Interviewer: The target is a thioesterase domain-containing protein from Clostridia.

Target sequence: MFKDYEHHANYYETDQMGCVHHSNFIRWMEEARIDMMEQMGCGYRSMEEAGIMSPVLEISCQYRTMVHFDDHILIRVRMKAYNAIRMTLSYEMRDKATGELRAAGESSHCFLNREGHPVSLKRTYPTWDEAFQKAMATQNI

Starting minibinder: SLFKKLRESALDFLKSQIKSLKKNIKSFKLELFDEKTGKTYTIKFKDKNIDYEKLFEKLKAFEERISKDYEGLTVKIIIRFDVNN

A model of the two together, with the target as the first chain:
């Protein structure tokens, strides 16, 4: 079973009233994405070593309730969609203590080779295509 | 203000992505959705070579145009990169 990413809201992330600034959630989503991709066997470190880059094409965050300093946030990342050219990830950010939804988000990504050209993983990096397919099939088991 | 922080964070995020990818941003879109009114406020920027001074000025003008209190605002940041050959 994959573990959700835990983030502890630090004082430097908050305003004068102790509320976390909305822009921090994008950074938290990146941290959670990196962690979850590693657990899925599709980690960014290994992809980079193989010559694959996967930049963010679009990212969105819908804020629901405020996060305050010293809160602990669990961020669940799921692969919402994958084909050999694109993947879409979903994010749920919940208070660890109460389970209250704090924010929800999505991101979309492509795949590039070392020269920065878009590639199909199925054609160019078939072992990685298999890894992503497996991750998609097993992420909720 | 909330918009000033969003502007700074969007710029920092863009700079980080460019540095990481060593590729220019082809277009940028920031959407702010106010759930209470159903209104969407949007800024778009397209350029083959991103001029950050121009982008900063457009974001600042956007902030000045949308100077409402956004308690409970839904924020959507859409950033597109040049992924063509």
């Amino acid at each position: 079973m994959f573990k959700d990413y835990e983030h502890h809201a630090n004082y430097y992330e908050t305003d004068q009233m102790g509320c976390v600034h909305h822009s921090n959630f994008i950074r938290w989503m990146e941290e959670a994405r990196i962690d979850m991709m590693e657990q899925m066997g599709c980690g960014y470190r290994s992809m980079e070593e193989a010559g694959i880059m996967s930049p963010v094409l679009e990212i969105s965050c819908q804020y629901r309730t405020m996060v305050h300093f010293d809160d602990h946030i669990l961020i669940r990342v799921r692969m919402k969609a994958y084909n050999a050219i694109r993947m879409t990830l979903s994010y749920e950010m919940r208070d660890k203590a109460t389970g209250e939804l704090r924010a929800a988000g999505e991101s979309s990504h492509c795949f590039l080779n070392r020269e920065g050209h878009p590639v199909s993983l199925k054609r160019t990096y078939p072992t990685w295509d298999e890894a992503f397919q497996k991750a998609m099939a097993t992420q909720n088991i | 203000s909330l918009f000033k922080k969003l502007r700074e964070s969007a710029l920092d995020f863009l700079k980080s992505q460019i540095k990481s990818l060593k590729k220019n941003i082809k277009s940028f879109k920031l959407e702010l959705f106010d759930e209470k009114t159903g209104k969407t406020y949007t800024i778009k920027f397209k350029d083959k070579n991103i001029d950050y001074e121009k982008l900063f000025e457009k974001l600042k003008a956007f902030e000045e145009r949308i100077s409402k209190d956004y308690e409970g605002l839904t924020v959507k940041i859409i950033i597109r990169f040049d992924v063509n050959n």

Designer: All structures and binding outcomes here are computed predictions, not measurements.

Interviewer: The first candidate makes the replacements L2S and L6F. Binder loop residue L2 rests against target H22, which helical L6 only grazes. What happens?

Designer: The pair is predicted to boost binding and is kept. Neither new residue holds a steady target contact, so the contacts don't explain the gain.

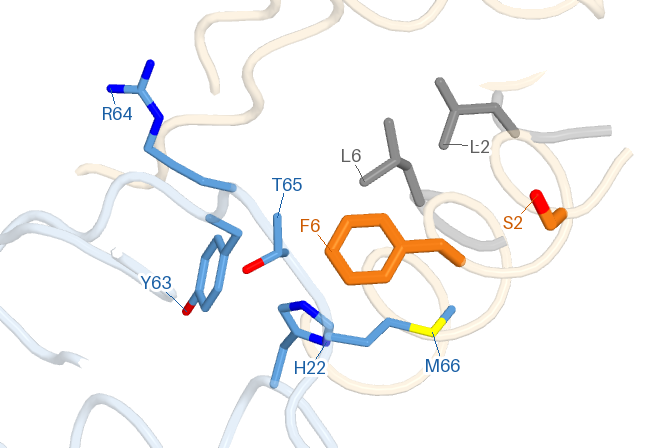
L2S and L6F near target H22 and Y63 to M66, with old side chains gray, new ones orange and target residues blue. These views use one predicted model apiece and draw its polar contacts as dashes; the text follows the consensus of the predictions, so the two can differ.

Interviewer: What about V83L, at a strand position currently without a lasting target contact?

Designer: It is inferior by the score, so valine stays. Leucine makes no steady contact either; it may simply suit a strand less well.

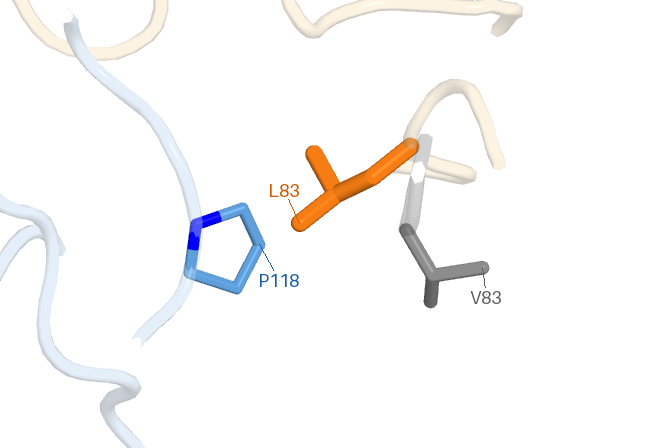
V83L beside target P118.

Interviewer: And S9T with T74S? Helical S9 has no stable partner here, and loop residue T74 brushes target Q62.

Designer: A predicted loss, so both are dropped. Binder T9 hydrogen-bonds to target S23 and meets R27, while binder S74 grazes target Y63. The pose shifts and binder K76 leaves target S60, which may offset the new contacts.

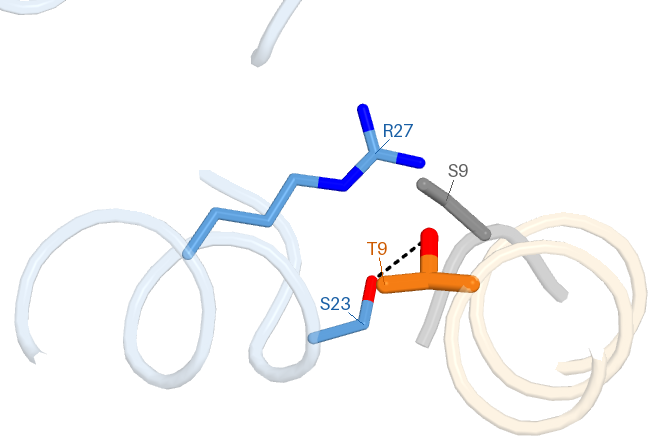
S9T with target S23 and R27.

Interviewer: How does L73G fare, removing a loop leucine with no steady hold on the target?

Designer: It brings a large predicted gain and becomes the best design so far. Glycine only skims target Y63, but the pose changes: binder S2 forms a backbone hydrogen bond with target H22, binder F3 leans on that histidine, and binder S20 reaches target P55. Glycine's flexibility may let the binder settle differently.

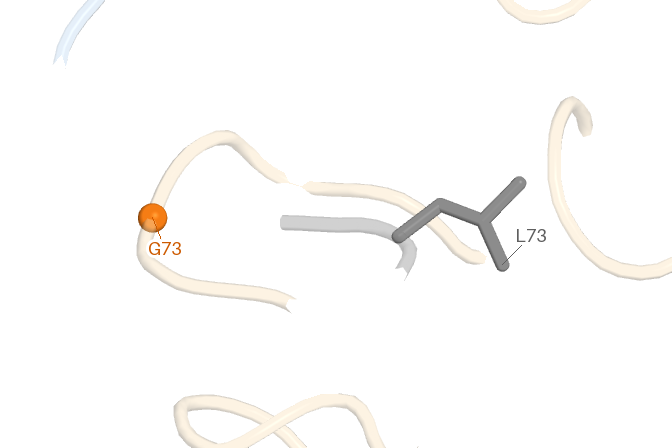
L73G, with no target residue near enough to draw.

Interviewer: Next are S1T and N24D, both in loops. S1 brushes target D15, and N24 hydrogen-bonds to the backbone of target G116.

Designer: This candidate is far inferior by the score. Both contacts vanish, the pose moves, and binder S2 and F3 lose their hold on target H22. Aspartate lacks asparagine's side-chain hydrogen-bond donor, which could matter, though neither replacement is tested alone.

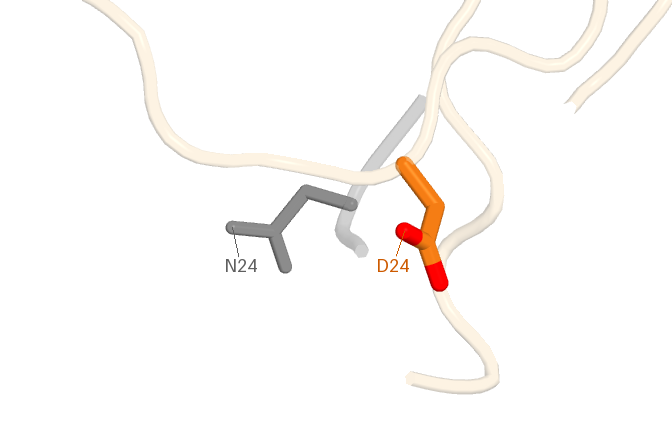
N24D, with no target residue within drawing range.

Interviewer: What does Y70L do? This loop tyrosine lies against target H22 and M66.

Designer: It is predicted to diminish binding, so tyrosine stays. Leucine keeps neither contact, probably because it lacks the ring's reach.

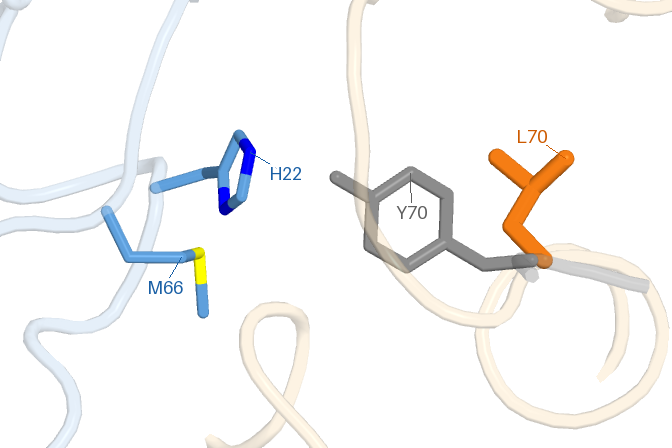
Y70L with target H22 and M66.

Interviewer: And S20K with T74S? Helical S20 touches target P55, and T74 now rests on target Q62.

Designer: The pair is superior by the score, giving a new best design so far. Binder K20 spans target M53 and P55, plausibly using its long hydrocarbon stem. Binder S74 hydrogen-bonds to target Q62 and the Y63 backbone. Either could help, though T74S also appears in an earlier losing pair.

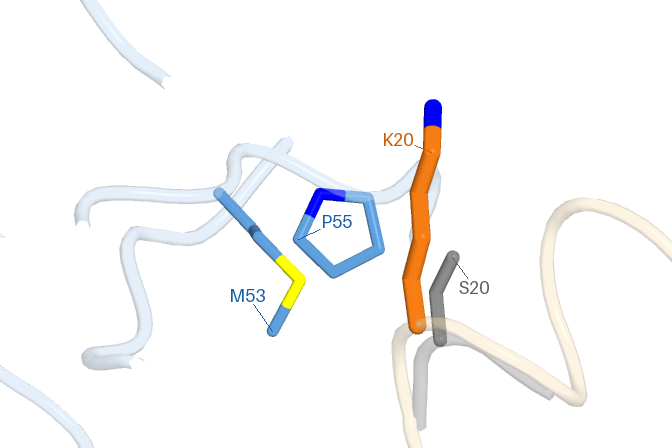
S20K with target M53 and P55.

Interviewer: What about Y70E, where the tyrosine now contacts target H22?

Designer: That gives a predicted loss. Glutamate only skims target H22 and M66. Together with the leucine result, this suggests the aromatic ring is useful here.

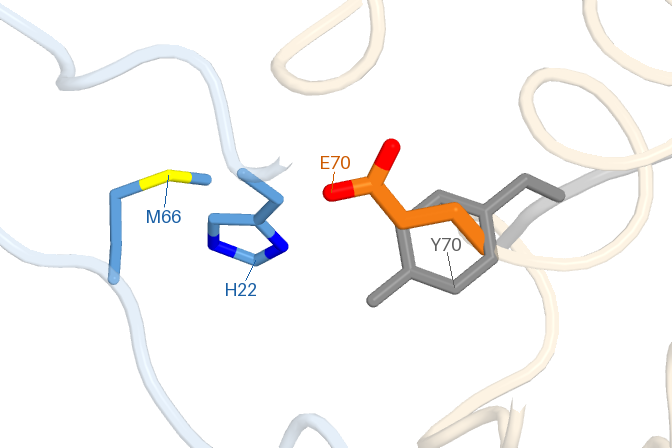
Y70E near target H22 and M66.

Interviewer: Next is V75K. This strand valine makes backbone hydrogen bonds to target Q62 and Y63 and nestles against the latter.

Designer: Predicted binding diminishes. Lysine keeps only the backbone pairing with target Y63, and binder S74 loses both its hydrogen bonds. A compact, branched side chain probably supports this stretch better than a long, charged one.

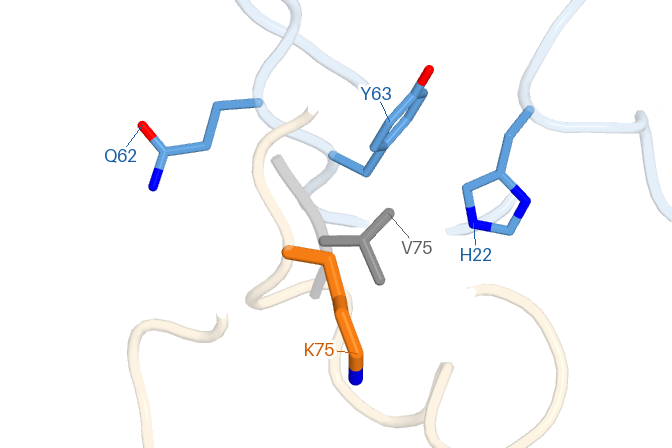
V75K with target H22, Q62 and Y63.

Interviewer: How about K4R with L21Q? Loop residue K4 grazes target H21 and S23, while helical L21 sits against target P55.

Designer: The predicted loss is large. Neither new residue holds a contact, and the shifted pose breaks the contacts of binder S2 and F3 with target H22. Polar glutamine may suit the proline surface poorly, but the arginine could also contribute.

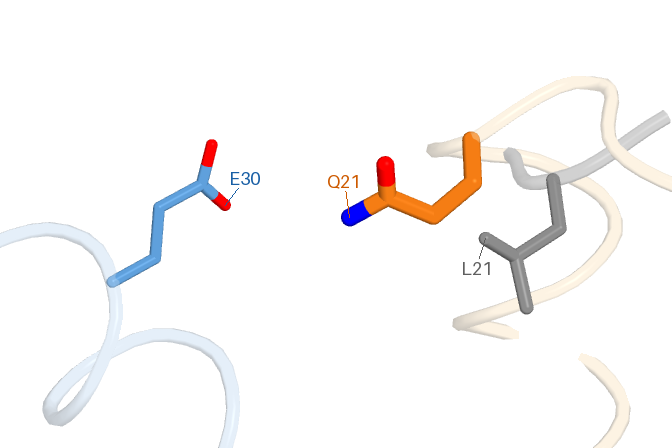
L21Q with target E30.

Interviewer: And K4S alone, replacing that lysine's light touch on target H21 and S23?

Designer: It is about level by the score and isn't adopted. Serine hydrogen-bonds to target H21, and binder R80 gains a salt bridge with target E58. These polar contacts may only repay the cost of displacing water.

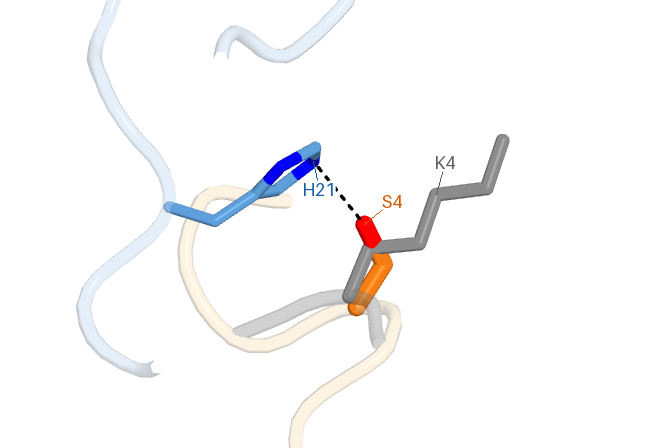
K4S beside target H21.

Interviewer: What follows from K76Y, where the strand lysine lies along target Q62?

Designer: It is predicted to diminish binding sharply. The binder can't be placed reliably on the target, so there are no contacts to explain why.

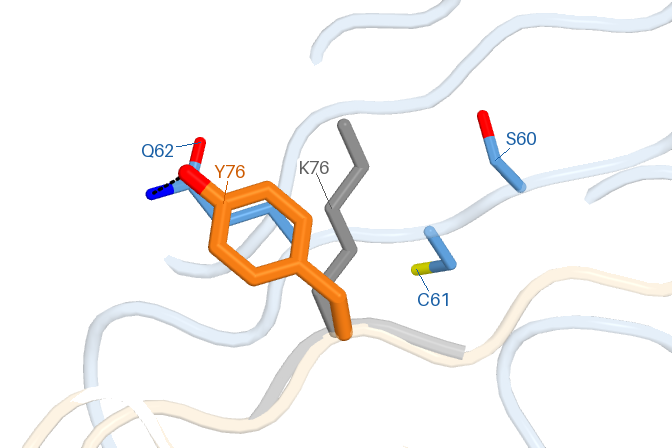
K76Y with target S60, C61 and Q62.

Interviewer: Consider F6Y and Q17M in the helix. F6 touches target S23; Q17 touches target V56 and hydrogen-bonds to its backbone.

Designer: Together they are far inferior by the score. In an altered pose, binder Y6 meets target H22 and bonds to the backbones of T65 and M66, while binder M17 has no steady partner. The new hydroxyl may draw the helix away, or losing glutamine's bond may release it.

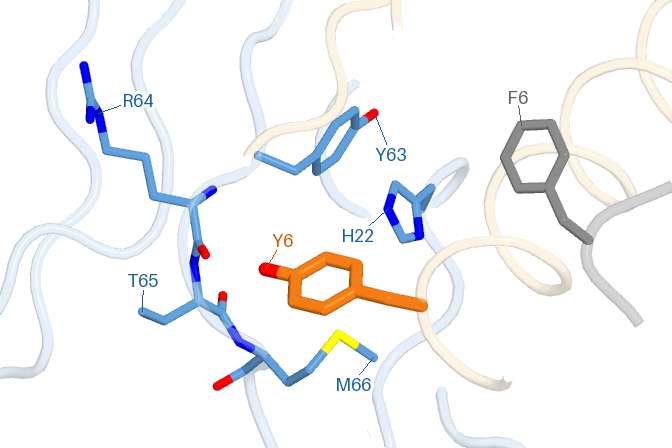
F6Y with target H22 and Y63 to M66.

Interviewer: What if K4A accompanies Y70L? K4 brushes target H21 and S23, and Y70 leans on target H22.

Designer: The result is a predicted loss. Binder A4 contacts target H21 and makes a backbone hydrogen bond to it, but L70 again loses touch. Since Y70L also loses alone, the missing ring is the likelier cause.

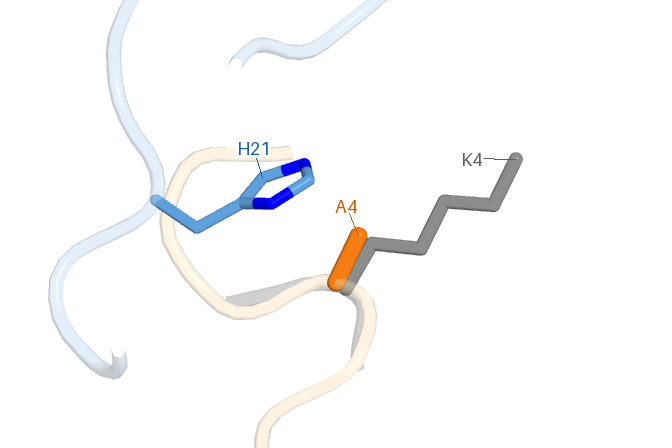
K4A beside target H21.

Interviewer: And R80M, where the strand arginine rests against target E58?

Designer: By the score, methionine is inferior. It still touches that glutamate, so the loss may reflect removing a positive charge beside an acidic residue.

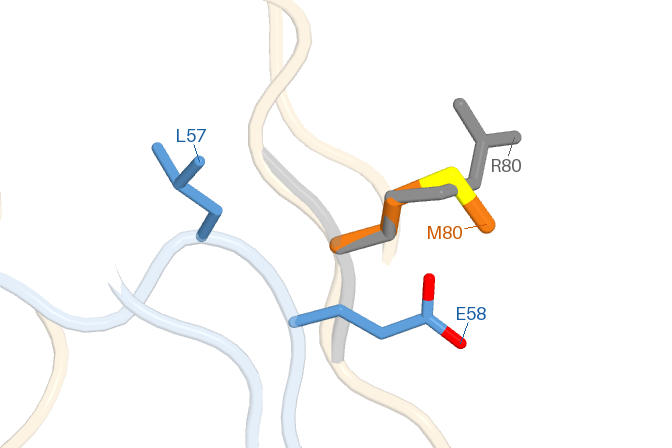
R80M with target L57 and E58.

Interviewer: How do F13M and V75L fare? Helical F13 covers target I26, V56 and I59; V75 bonds to target Q62 and Y63 and sits against Y63.

Designer: They bring a large predicted loss. Binder M13 retains only target V56. Binder L75 keeps its backbone bonds but leans on target H22 instead of Y63. Poorer filling of the hydrophobic patch is plausible, though the two effects can't be separated.

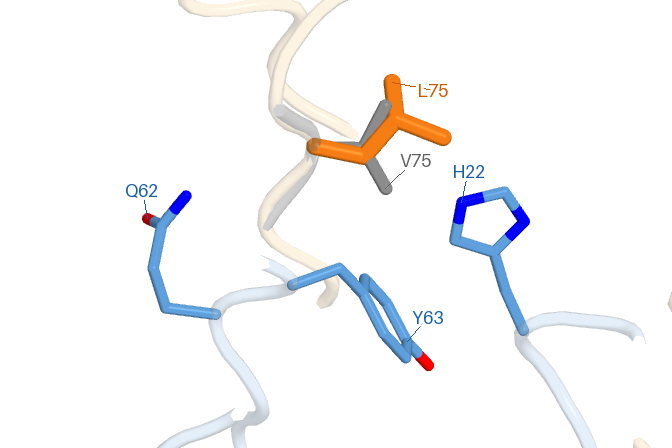
V75L with target H22, Q62 and Y63.

Interviewer: What about S74M with I78A? S74 hydrogen-bonds to target Q62 and Y63, and strand residue I78 spans target E58 and S60.

Designer: This candidate is predicted to diminish binding. Binder M74 trades its hydrogen bonds for contact with target R64, and binder A78 reaches only target S60. Losing either the hydroxyl or the branched bulk could be responsible.

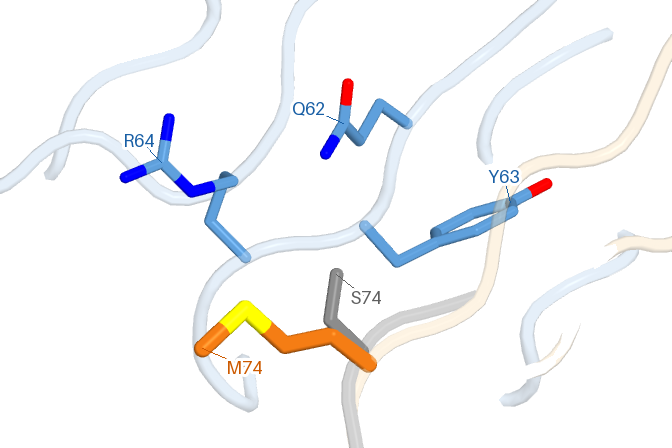
S74M with target Q62, Y63 and R64.

Interviewer: And S9A with F81L? S9 now hydrogen-bonds to target R27 and the S23 backbone. Strand residue F81 pairs backbones with target L57 and lies against it.

Designer: Predicted binding diminishes greatly. Alanine still touches target S23 but loses both bonds, and leucine keeps only the backbone pairing. Both losses may contribute.

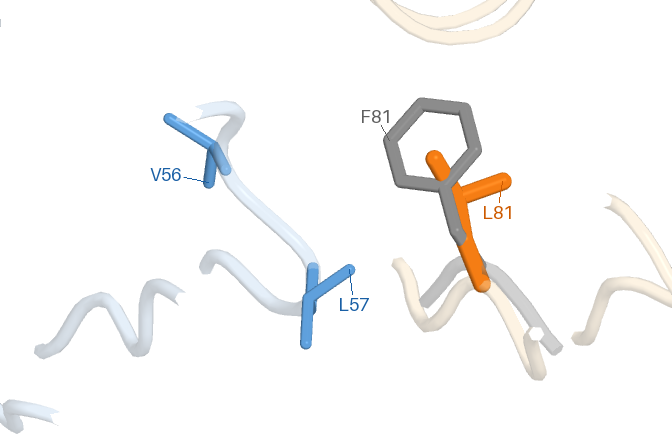
F81L with target V56 and L57.

Interviewer: Which design is best overall?

Designer: The one carrying L2S, L6F, S20K, L73G and T74S. It is far superior to the start by the score, with a confidently predicted interface.

Final sequence: SSFKKFRESALDFLKSQIKKLKKNIKSFKLELFDEKTGKTYTIKFKDKNIDYEKLFEKLKAFEERISKDYEGGSVKIIIRFDVNN

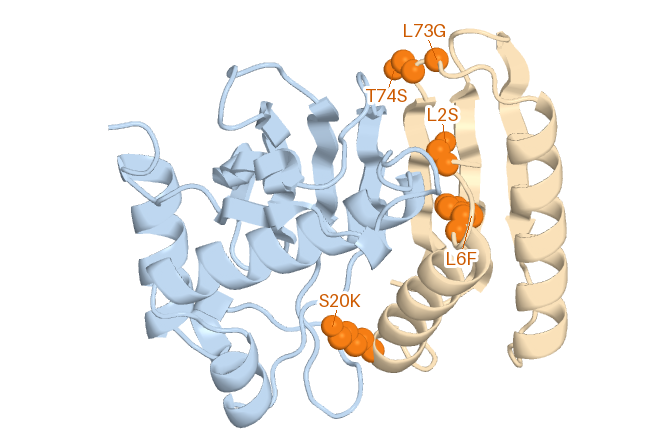
The final complex, with the target pale blue, the binder pale orange and side chains that differ from the start as orange spheres.

Interviewer: What does this target want from a binder?

Designer: The predictions favor a strand whose V75, I77, I79 and F81 pair backbones with target Y63, C61, I59 and L57. Along it, they prefer compact valine at 75, lysine over tyrosine at 76 and positive arginine at 80, with flexible glycine at 73 leading in. Target H22 is best served by aromatic binder Y70, alongside binder S2 and F3.

Evidence from paired replacements is less certain. On the binder, it favors aromatic F13 over the hydrophobic patch, K20 and L21 against target P55, bulky I78 and F81, and hydrogen-bonding side chains at 9, 17, 24 and 74. The predictions generally disfavor trimming those nonpolar contacts or removing those hydrogen bonds, even when new contacts appear elsewhere.